# Side-chain edits at the interface of a minibinder and a DUF2277 domain-containing protein

The binder covers a largely helical surface of its target, a DUF2277 domain-containing protein. Nonpolar side chains occupy the middle of this surface, and glutamates, arginines and lysines lie around them. The binder, a helical protein of 94 residues, meets it mainly through its second and fourth helices.

Target sequence: MCRNIRTLFNFDPPATEEEIHAASLQYVRKITGYNKPSKANEEAFIRAVNEIAMVSRELLNTLVTSTEPRNREVEAERARTRAAKRYGTN

Starting binder sequence: SELLERLRGARNNSDFLIAMPILFRMFERASPEEREEVIEVNLEVARKIQKQLEERFKSVDKKKNPYRYQDIKDLLEKMEMYISWMERELKKVQ

The predicted pose of the binder on its target:
Amino acid sequence: MCRNIRTLFNFDPPATEEEIHAASLQYVRKITGYNKPSKANEEAFIRAVNEIAMVSRELLNTLVTSTEPRNREVEAERARTRAAKRYGTN
Amino acid sequence: SELLERLRGARNNSDFLIAMPILFRMFERASPEEREEVIEVNLEVARKIQKQLEERFKSVDKKKNPYRYQDIKDLLEKMEMYISWMERELKKVQ
Repeated sequence: MCRNIRTLFNFDPPATEEEIHAASLQYVRKITGYNKPSKANEEAFIRAVNEIAMVSRELLNTLVTSTEPRNREVEAERARTRAAKRYGTN
Repeated sequence: SELLERLRGARNNSDFLIAMPILFRMFERASPEEREEVIEVNLEVARKIQKQLEERFKSVDKKKNPYRYQDIKDLLEKMEMYISWMERELKKVQ
């Protein structure tokens, strides 16, 4: 599916732990090139994902903005509309 | 041990995922005498959360919610890695 790490900041409801940990796994997979670590690297791989998730959560909880929060369903619809416009005669 | 009992009471994915870095740190710092108990707590909670994620995954429509679908799929893969690794660590201390 999509390998890009999507923006998590400024959503209503706020980014969930599931989203943060999934994004953290995507990041570690990308920079290491490993989808799954070898047994020798399991501990280091898991540690990295957990630590990055924790730091990311703290950052997202600390950031401030005056911009209205995004809605996931609205953003998904906007993405579908953009795709249709690009391929269609909109 | 008091912290372990509190973490064992984790009720949902969010509680466990928040605790996961802490549980991992406890594992890294555990004495040989503590290691088995810390691993068993990690496994107990992780397996419970894995089951909850599997149930959610069944209800996620990939076409309507592709990002949620991918997030849960990735998280299930993380949980499988974590559980498999902790099972191997448990055998080392038994």

The structures and binding effects described here, however plausible, are computed and have not been measured. Each variant carries one edit and is compared with the template, meaning the best design up to that point. The starting binder is the first template.

## Aromatic contacts and the surrounding salt bridges

The first variant has asparagine in place of Tyr82, a residue on the binder's fourth helix that rests against target Ile46. Once this edit is made, the predicted interaction with the target is severely undermined. The variant has no reliably modelled binding arrangement, so its contacts cannot be described. Asparagine is shorter and more polar than tyrosine, and it probably cannot cover the isoleucine as the ring does. The template keeps Tyr82.

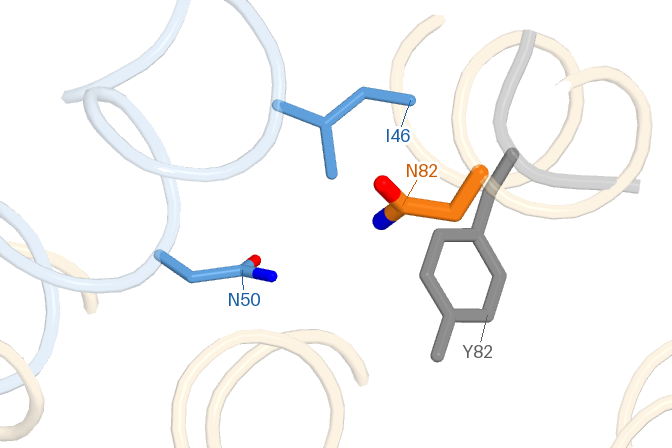
Asparagine (orange) in place of binder Tyr82 (gray), overlaid on the template's pose, with target Ile46 and Asn50 in blue. Each close-up shows one of several predicted models, with close polar atoms joined by dashes; the text counts only contacts that most of the models share.

On the second helix, binder Arg25 forms a salt bridge with target Glu51. When the binder is given histidine in place of Arg25, its predicted affinity falls sharply, and the edit is set aside. No dependable model of the complex emerges. Histidine has less reach than arginine and is mostly uncharged at neutral pH, so loss of the ion pair is a likely cause.

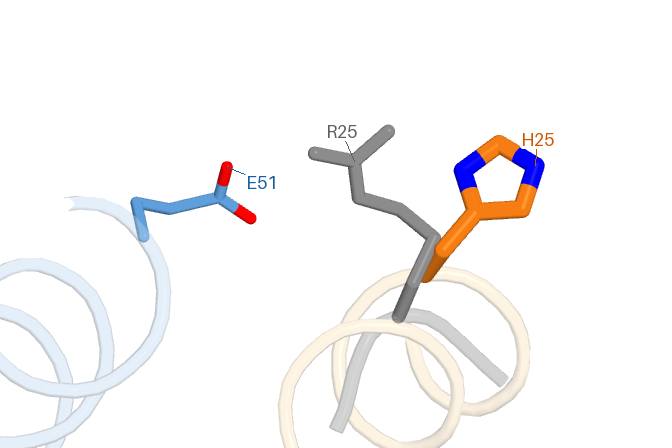
Histidine in place of binder Arg25, overlaid on the template's pose, with target Glu51.

Serine in place of Asp74 alters a fourth-helix residue that pairs with target Arg29. In the predictions, this variant looks like a far worse binder than the template, which stays as it is. The variant's position on the target is uncertain. Serine can form hydrogen bonds, but its small, neutral hydroxyl is presumably a poor substitute for a carboxylate facing an arginine.

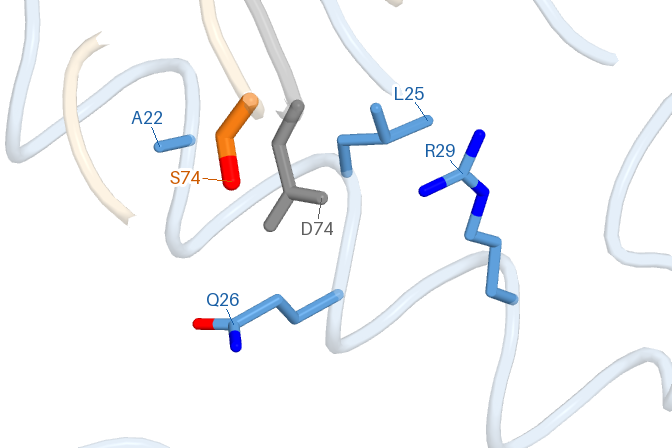
Serine in place of binder Asp74, overlaid on the template's pose, with target Ala22, Leu25, Gln26 and Arg29.

From the third helix, binder Arg56 makes a salt bridge to target Glu18. Lysine in place of Arg56 seems to hurt predicted binding badly, and the arginine is retained. Lysine preserves the charge but lacks arginine's broad, flat array of hydrogen-bond donors. That difference may matter in this template, although there is no trustworthy bound structure whose contacts could explain so large an effect.

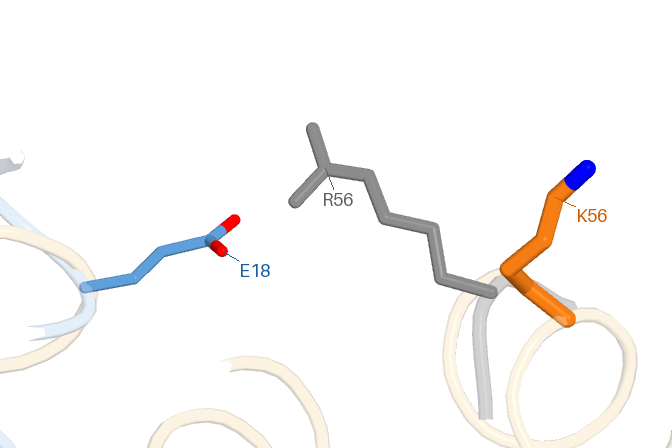
Lysine in place of binder Arg56, overlaid on the template's pose, with target Glu18.

Tryptophan in place of Phe27 enlarges a second-helix side chain that only grazes target Glu43. Relative to the template, the edit greatly weakens the computed association, so Phe27 stays. This variant cannot be placed on the target with confidence either. Because the phenylalanine makes so little direct contact, one possibility is that the bulkier indole disturbs the binder's own packing or crowds the edge of the interface.

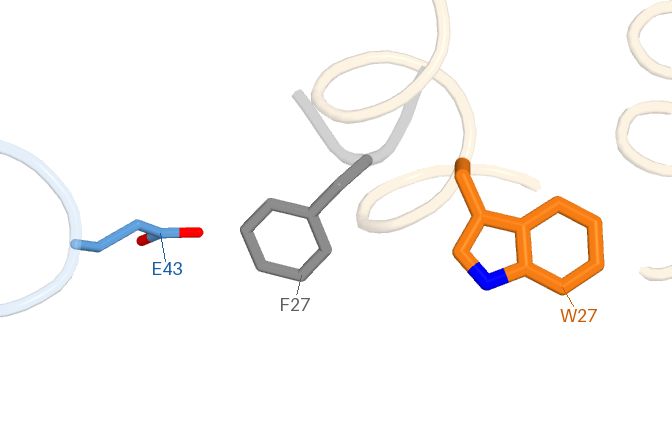
Tryptophan in place of binder Phe27, with target Glu43.

## The acidic edge at target Glu17 and Glu18

Asparagine in place of Ile18 changes a second-helix residue that lies against target Glu17. With this edit made, the modelled interaction is greatly strengthened, and the variant becomes the template. Asn18 still lies against Glu17, and a polar amide plausibly suits that charged neighbour better than a branched hydrocarbon does.

Contacts also shift elsewhere. Binder Asp15 now meets target Glu17, binder Met81 reaches target Ile46, and binder Arg88 sits near the like charge of target Lys39. Binder Asp71 is no longer close to the negative charge of target Glu19, while hydrogen bonds from binder Asn13 to target Glu18 and from binder Lys78 to target His21 disappear. No single contact clearly accounts for the size of the gain.

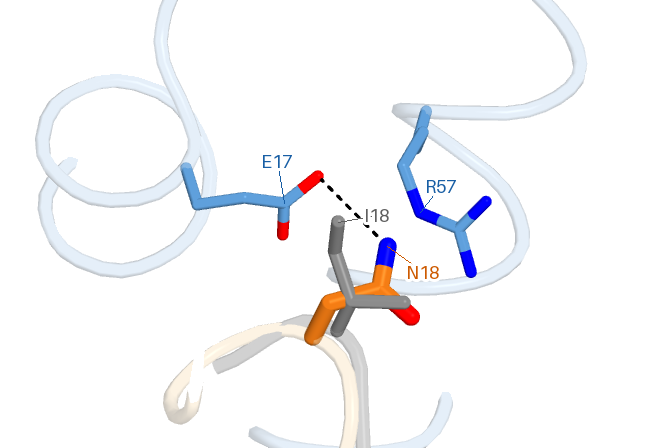
Asparagine in place of binder Ile18, with target Glu17 and Arg57.

In the template carrying Asn18, binder Arg56 still pairs with target Glu18. When lysine is put in place of Arg56 here, predicted affinity holds, and the template is unchanged. Lys56 maintains the salt bridge. Binder Asn13 regains its hydrogen bond to target Glu18, binder Lys64 forms a backbone hydrogen bond with target Arg80, and binder Tyr67 touches target Ala79, while binder Asp15 leaves target Glu17. The contrast with the same edit in the starting binder suggests that the interface with Asn18 can better absorb a small disturbance.

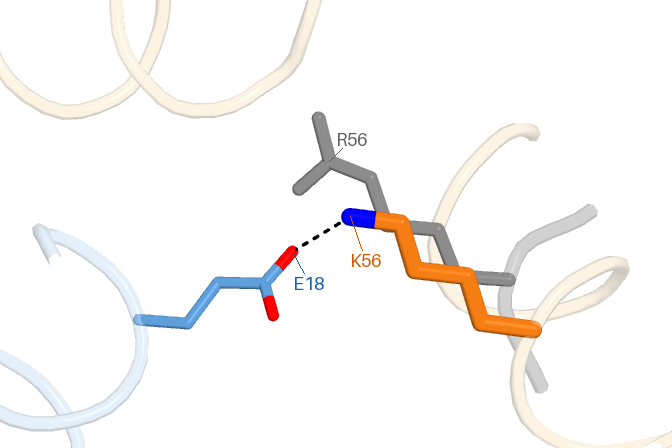
Lysine in place of binder Arg56, with target Glu18.

## Along the target helix bearing Ile46 and Arg47

Binder Glu28, on the second helix, lies against target Arg47 and forms a salt bridge with it, but is also near the like charge of target Glu43. The variant with asparagine in place of Glu28 is predicted to be a worse binder than the template and is not carried forward. Asn28 scarcely reaches either target residue, although binder Lys78 recovers its hydrogen bond to target His21. The pairing with Arg47 appears to be worth more than relief from any repulsion by Glu43.

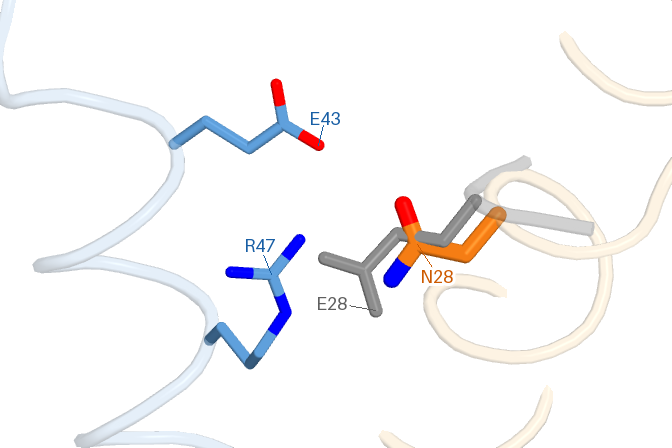
Asparagine in place of binder Glu28, with target Glu43 and Arg47.

On the fourth helix, binder Lys78 touches target Val49 and donates a hydrogen bond to target Asn50. Phenylalanine in place of Lys78 seems to help binding in the predictions, and it joins Asn18 in the template. The hydrogen bond is lost, but the ring settles against target Leu25, Ile46 and Val49. These residues form a nonpolar patch, which probably favors an aromatic ring over a charged amine that is costly to withdraw from water.

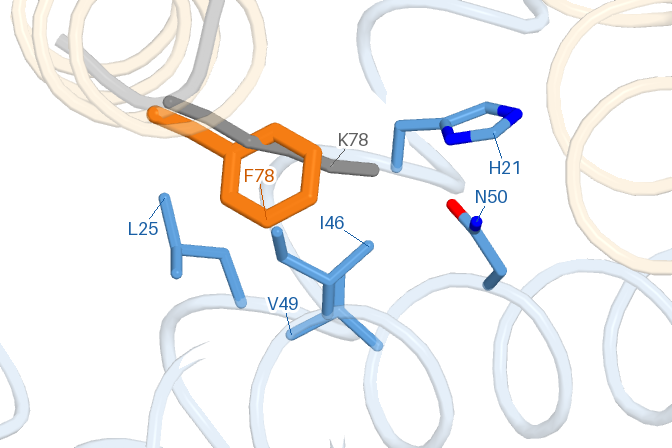
Phenylalanine in place of binder Lys78, with target His21, Leu25, Ile46, Val49 and Asn50.

## The charged rim at target Glu17, Glu18 and Arg29

Lysine in place of Arg56 is next examined in the template carrying both Asn18 and Phe78, where the arginine lies along target Glu18 and forms a salt bridge with it. Relative to this template, the edit does not appreciably alter the computed association and is not adopted. Lysine keeps both kinds of contact, and binder Arg88 comes to rest against target Lys39. Either basic residue thus seems adequate in the templates that contain Asn18.

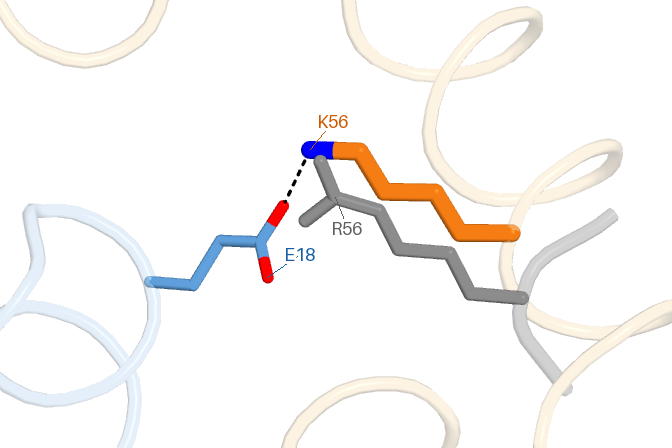
Lysine in place of binder Arg56, shown beside target Glu18.

Aspartate in place of Ser14 adds a negative charge at a second-helix position that has no consistent contact with the target. Once the edit is made, the predicted interaction is preserved at about the template's level, and Ser14 is kept. Asp14 touches target Glu17 and forms a hydrogen bond to its backbone. Any benefit may be offset by the cost of bringing another carboxylate to an acidic surface.

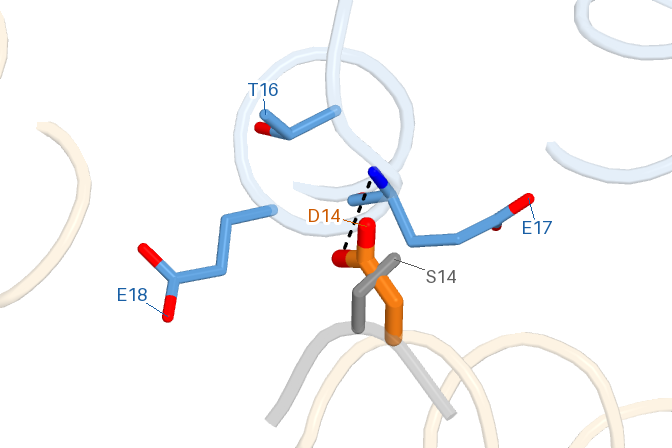
Aspartate in place of binder Ser14, with target Thr16, Glu17 and Glu18.

Binder Glu77, one turn from Asp74 on the fourth helix, also forms a salt bridge with target Arg29. When the binder carries lysine in place of Glu77, its expected affinity falls, so the glutamate remains. Lys77 makes only marginal contact with the arginine. Reversing the charge removes an attraction and may add a repulsion. Together with the serine variant at position 74, this suggests that Arg29 is best met by acidic side chains.

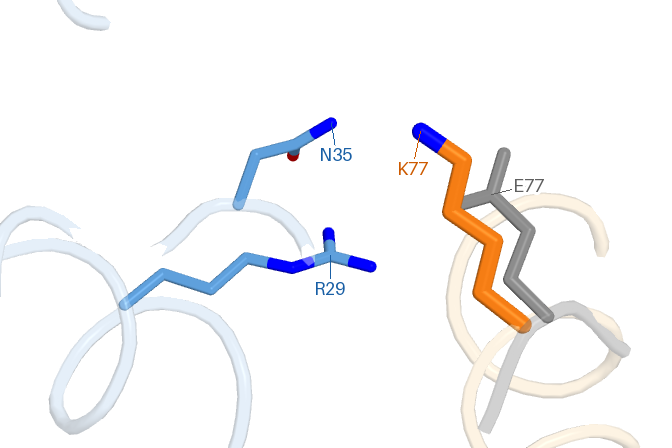
Lysine in place of binder Glu77, with target Arg29 and Asn35.

Binder Asn13, on the second helix, has no persistent target contact in the current template. The variant with aspartate in place of Asn13 is modelled as neither a better nor a worse binder, and the template stands. Asp13 likewise finds no steady partner, while binder Ile72 takes over from binder Leu53 in touching target Glu18. Position 13 is probably too loosely engaged for the added charge to matter much.

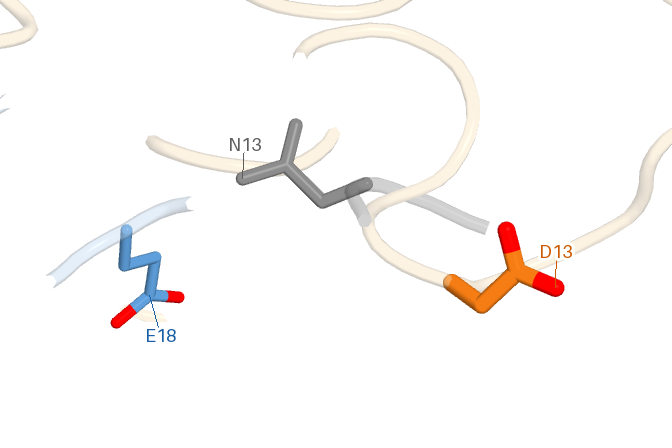
Aspartate in place of binder Asn13, with target Glu18.

In this template, binder Asn18 both touches target Glu17 and forms a hydrogen bond with it. Aspartate in place of Asn18 seems not to matter for predicted binding, and the asparagine stays. Asp18 remains against Glu17 without the hydrogen bond, and binder Ile72 gains contact with target Glu18. That bond therefore appears dispensable. The earlier advantage over isoleucine may instead reflect the compact, polar character that asparagine and aspartate share, though the contacts do not explain why a like charge is tolerated.

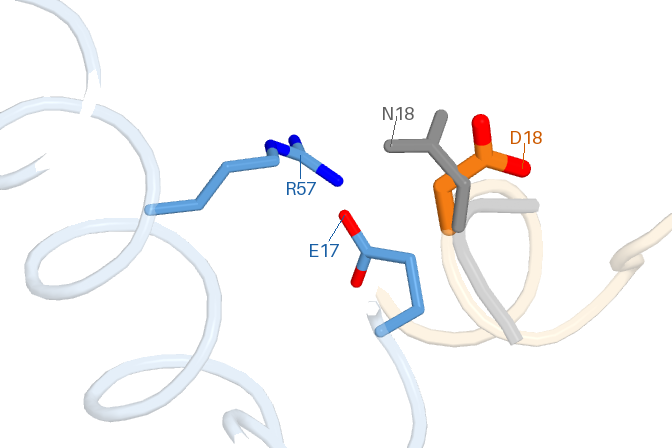
Aspartate in place of binder Asn18, with target Glu17 and Arg57.

## The border at target Glu42 and Glu43

Histidine in place of Trp85 puts a smaller, more polar ring at a fourth-helix position that covers target Glu42, Glu43 and Ile46. Relative to the template, the modelled association is essentially unaltered, and the edit is not kept. His85 touches the same residues and adds hydrogen bonds to both glutamates. Elsewhere, binder Asn18 forms a hydrogen bond with target Arg57, and binder Phe27 and Arg88 meet target Glu43 and Lys39, respectively. Binder Leu17, however, loses its packing and backbone hydrogen bond with target His21. These gains and losses may roughly cancel.

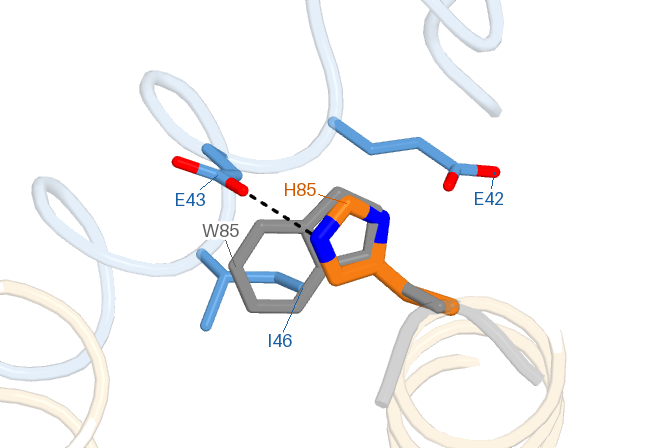
Histidine in place of binder Trp85, with target Glu42, Glu43 and Ile46.

Phenylalanine in place of Trp85 exchanges the indole over target Glu42, Glu43 and Ile46 for a wholly nonpolar ring. With this edit made, the computed interaction stays much as in the template, which retains Trp85. Phe85 keeps contact with Glu43 and Ile46 but not Glu42, and binder Arg88 again meets target Lys39. All three rings reach Glu43 and Ile46, which suggests that this shared coverage matters more than ring size.

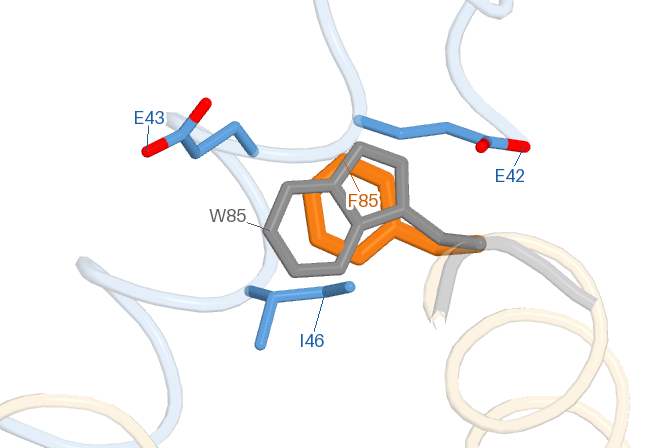
Phenylalanine in place of binder Trp85, with target Glu42, Glu43 and Ile46.

## The interface as a whole

The best design overall has asparagine in place of Ile18 and phenylalanine in place of Lys78. It is predicted to bind far better than the starting binder, and its interface is modelled with confidence.

Final binder sequence: SELLERLRGARNNSDFLNAMPILFRMFERASPEEREEVIEVNLEVARKIQKQLEERFKSVDKKKNPYRYQDIKDLLEFMEMYISWMERELKKVQ

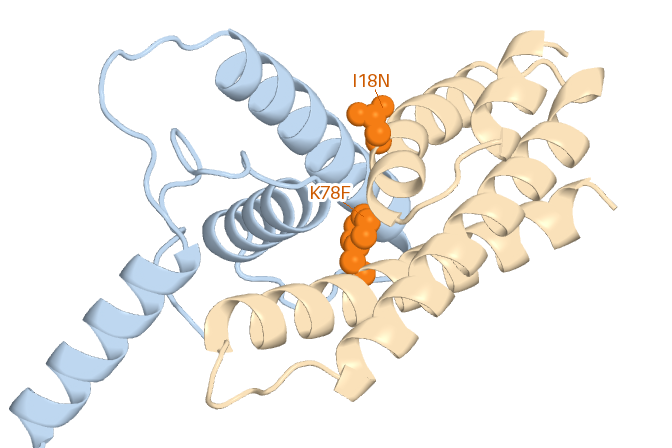
The whole final complex, with the target in pale blue, the binder in pale orange and the edited binder side chains Asn18 and Phe78 as orange spheres.

Against this target, the predictions favor a nonpolar centre bordered by matched charges. At the centre, they favor aromatic rings at binder positions 78 and 82, which between them cover target Leu25, Ile46 and Val49. Position 85 accepts tryptophan, histidine or phenylalanine. Binder Leu17, Pro21, Phe24, Leu75 and Met81 extend the modelled packing, although no variant tests them.

Around this centre, the predictions favor acidic residues at binder positions 74 and 77 for target Arg29, glutamate at 28 for target Arg47, and arginine at 25 for target Glu51. Arginine is the safer choice at position 56, opposite target Glu18, because lysine matches it only in the templates containing Asn18. A small polar residue is preferred at position 18, beside target Glu17, whereas aspartate at 13 or 14 brings no clear gain. The predictions weigh against shortening and neutralizing the salt-bridging side chains, reversing the charge at 77, trading the ring at 82 for a small amide, and enlarging Phe27 to tryptophan.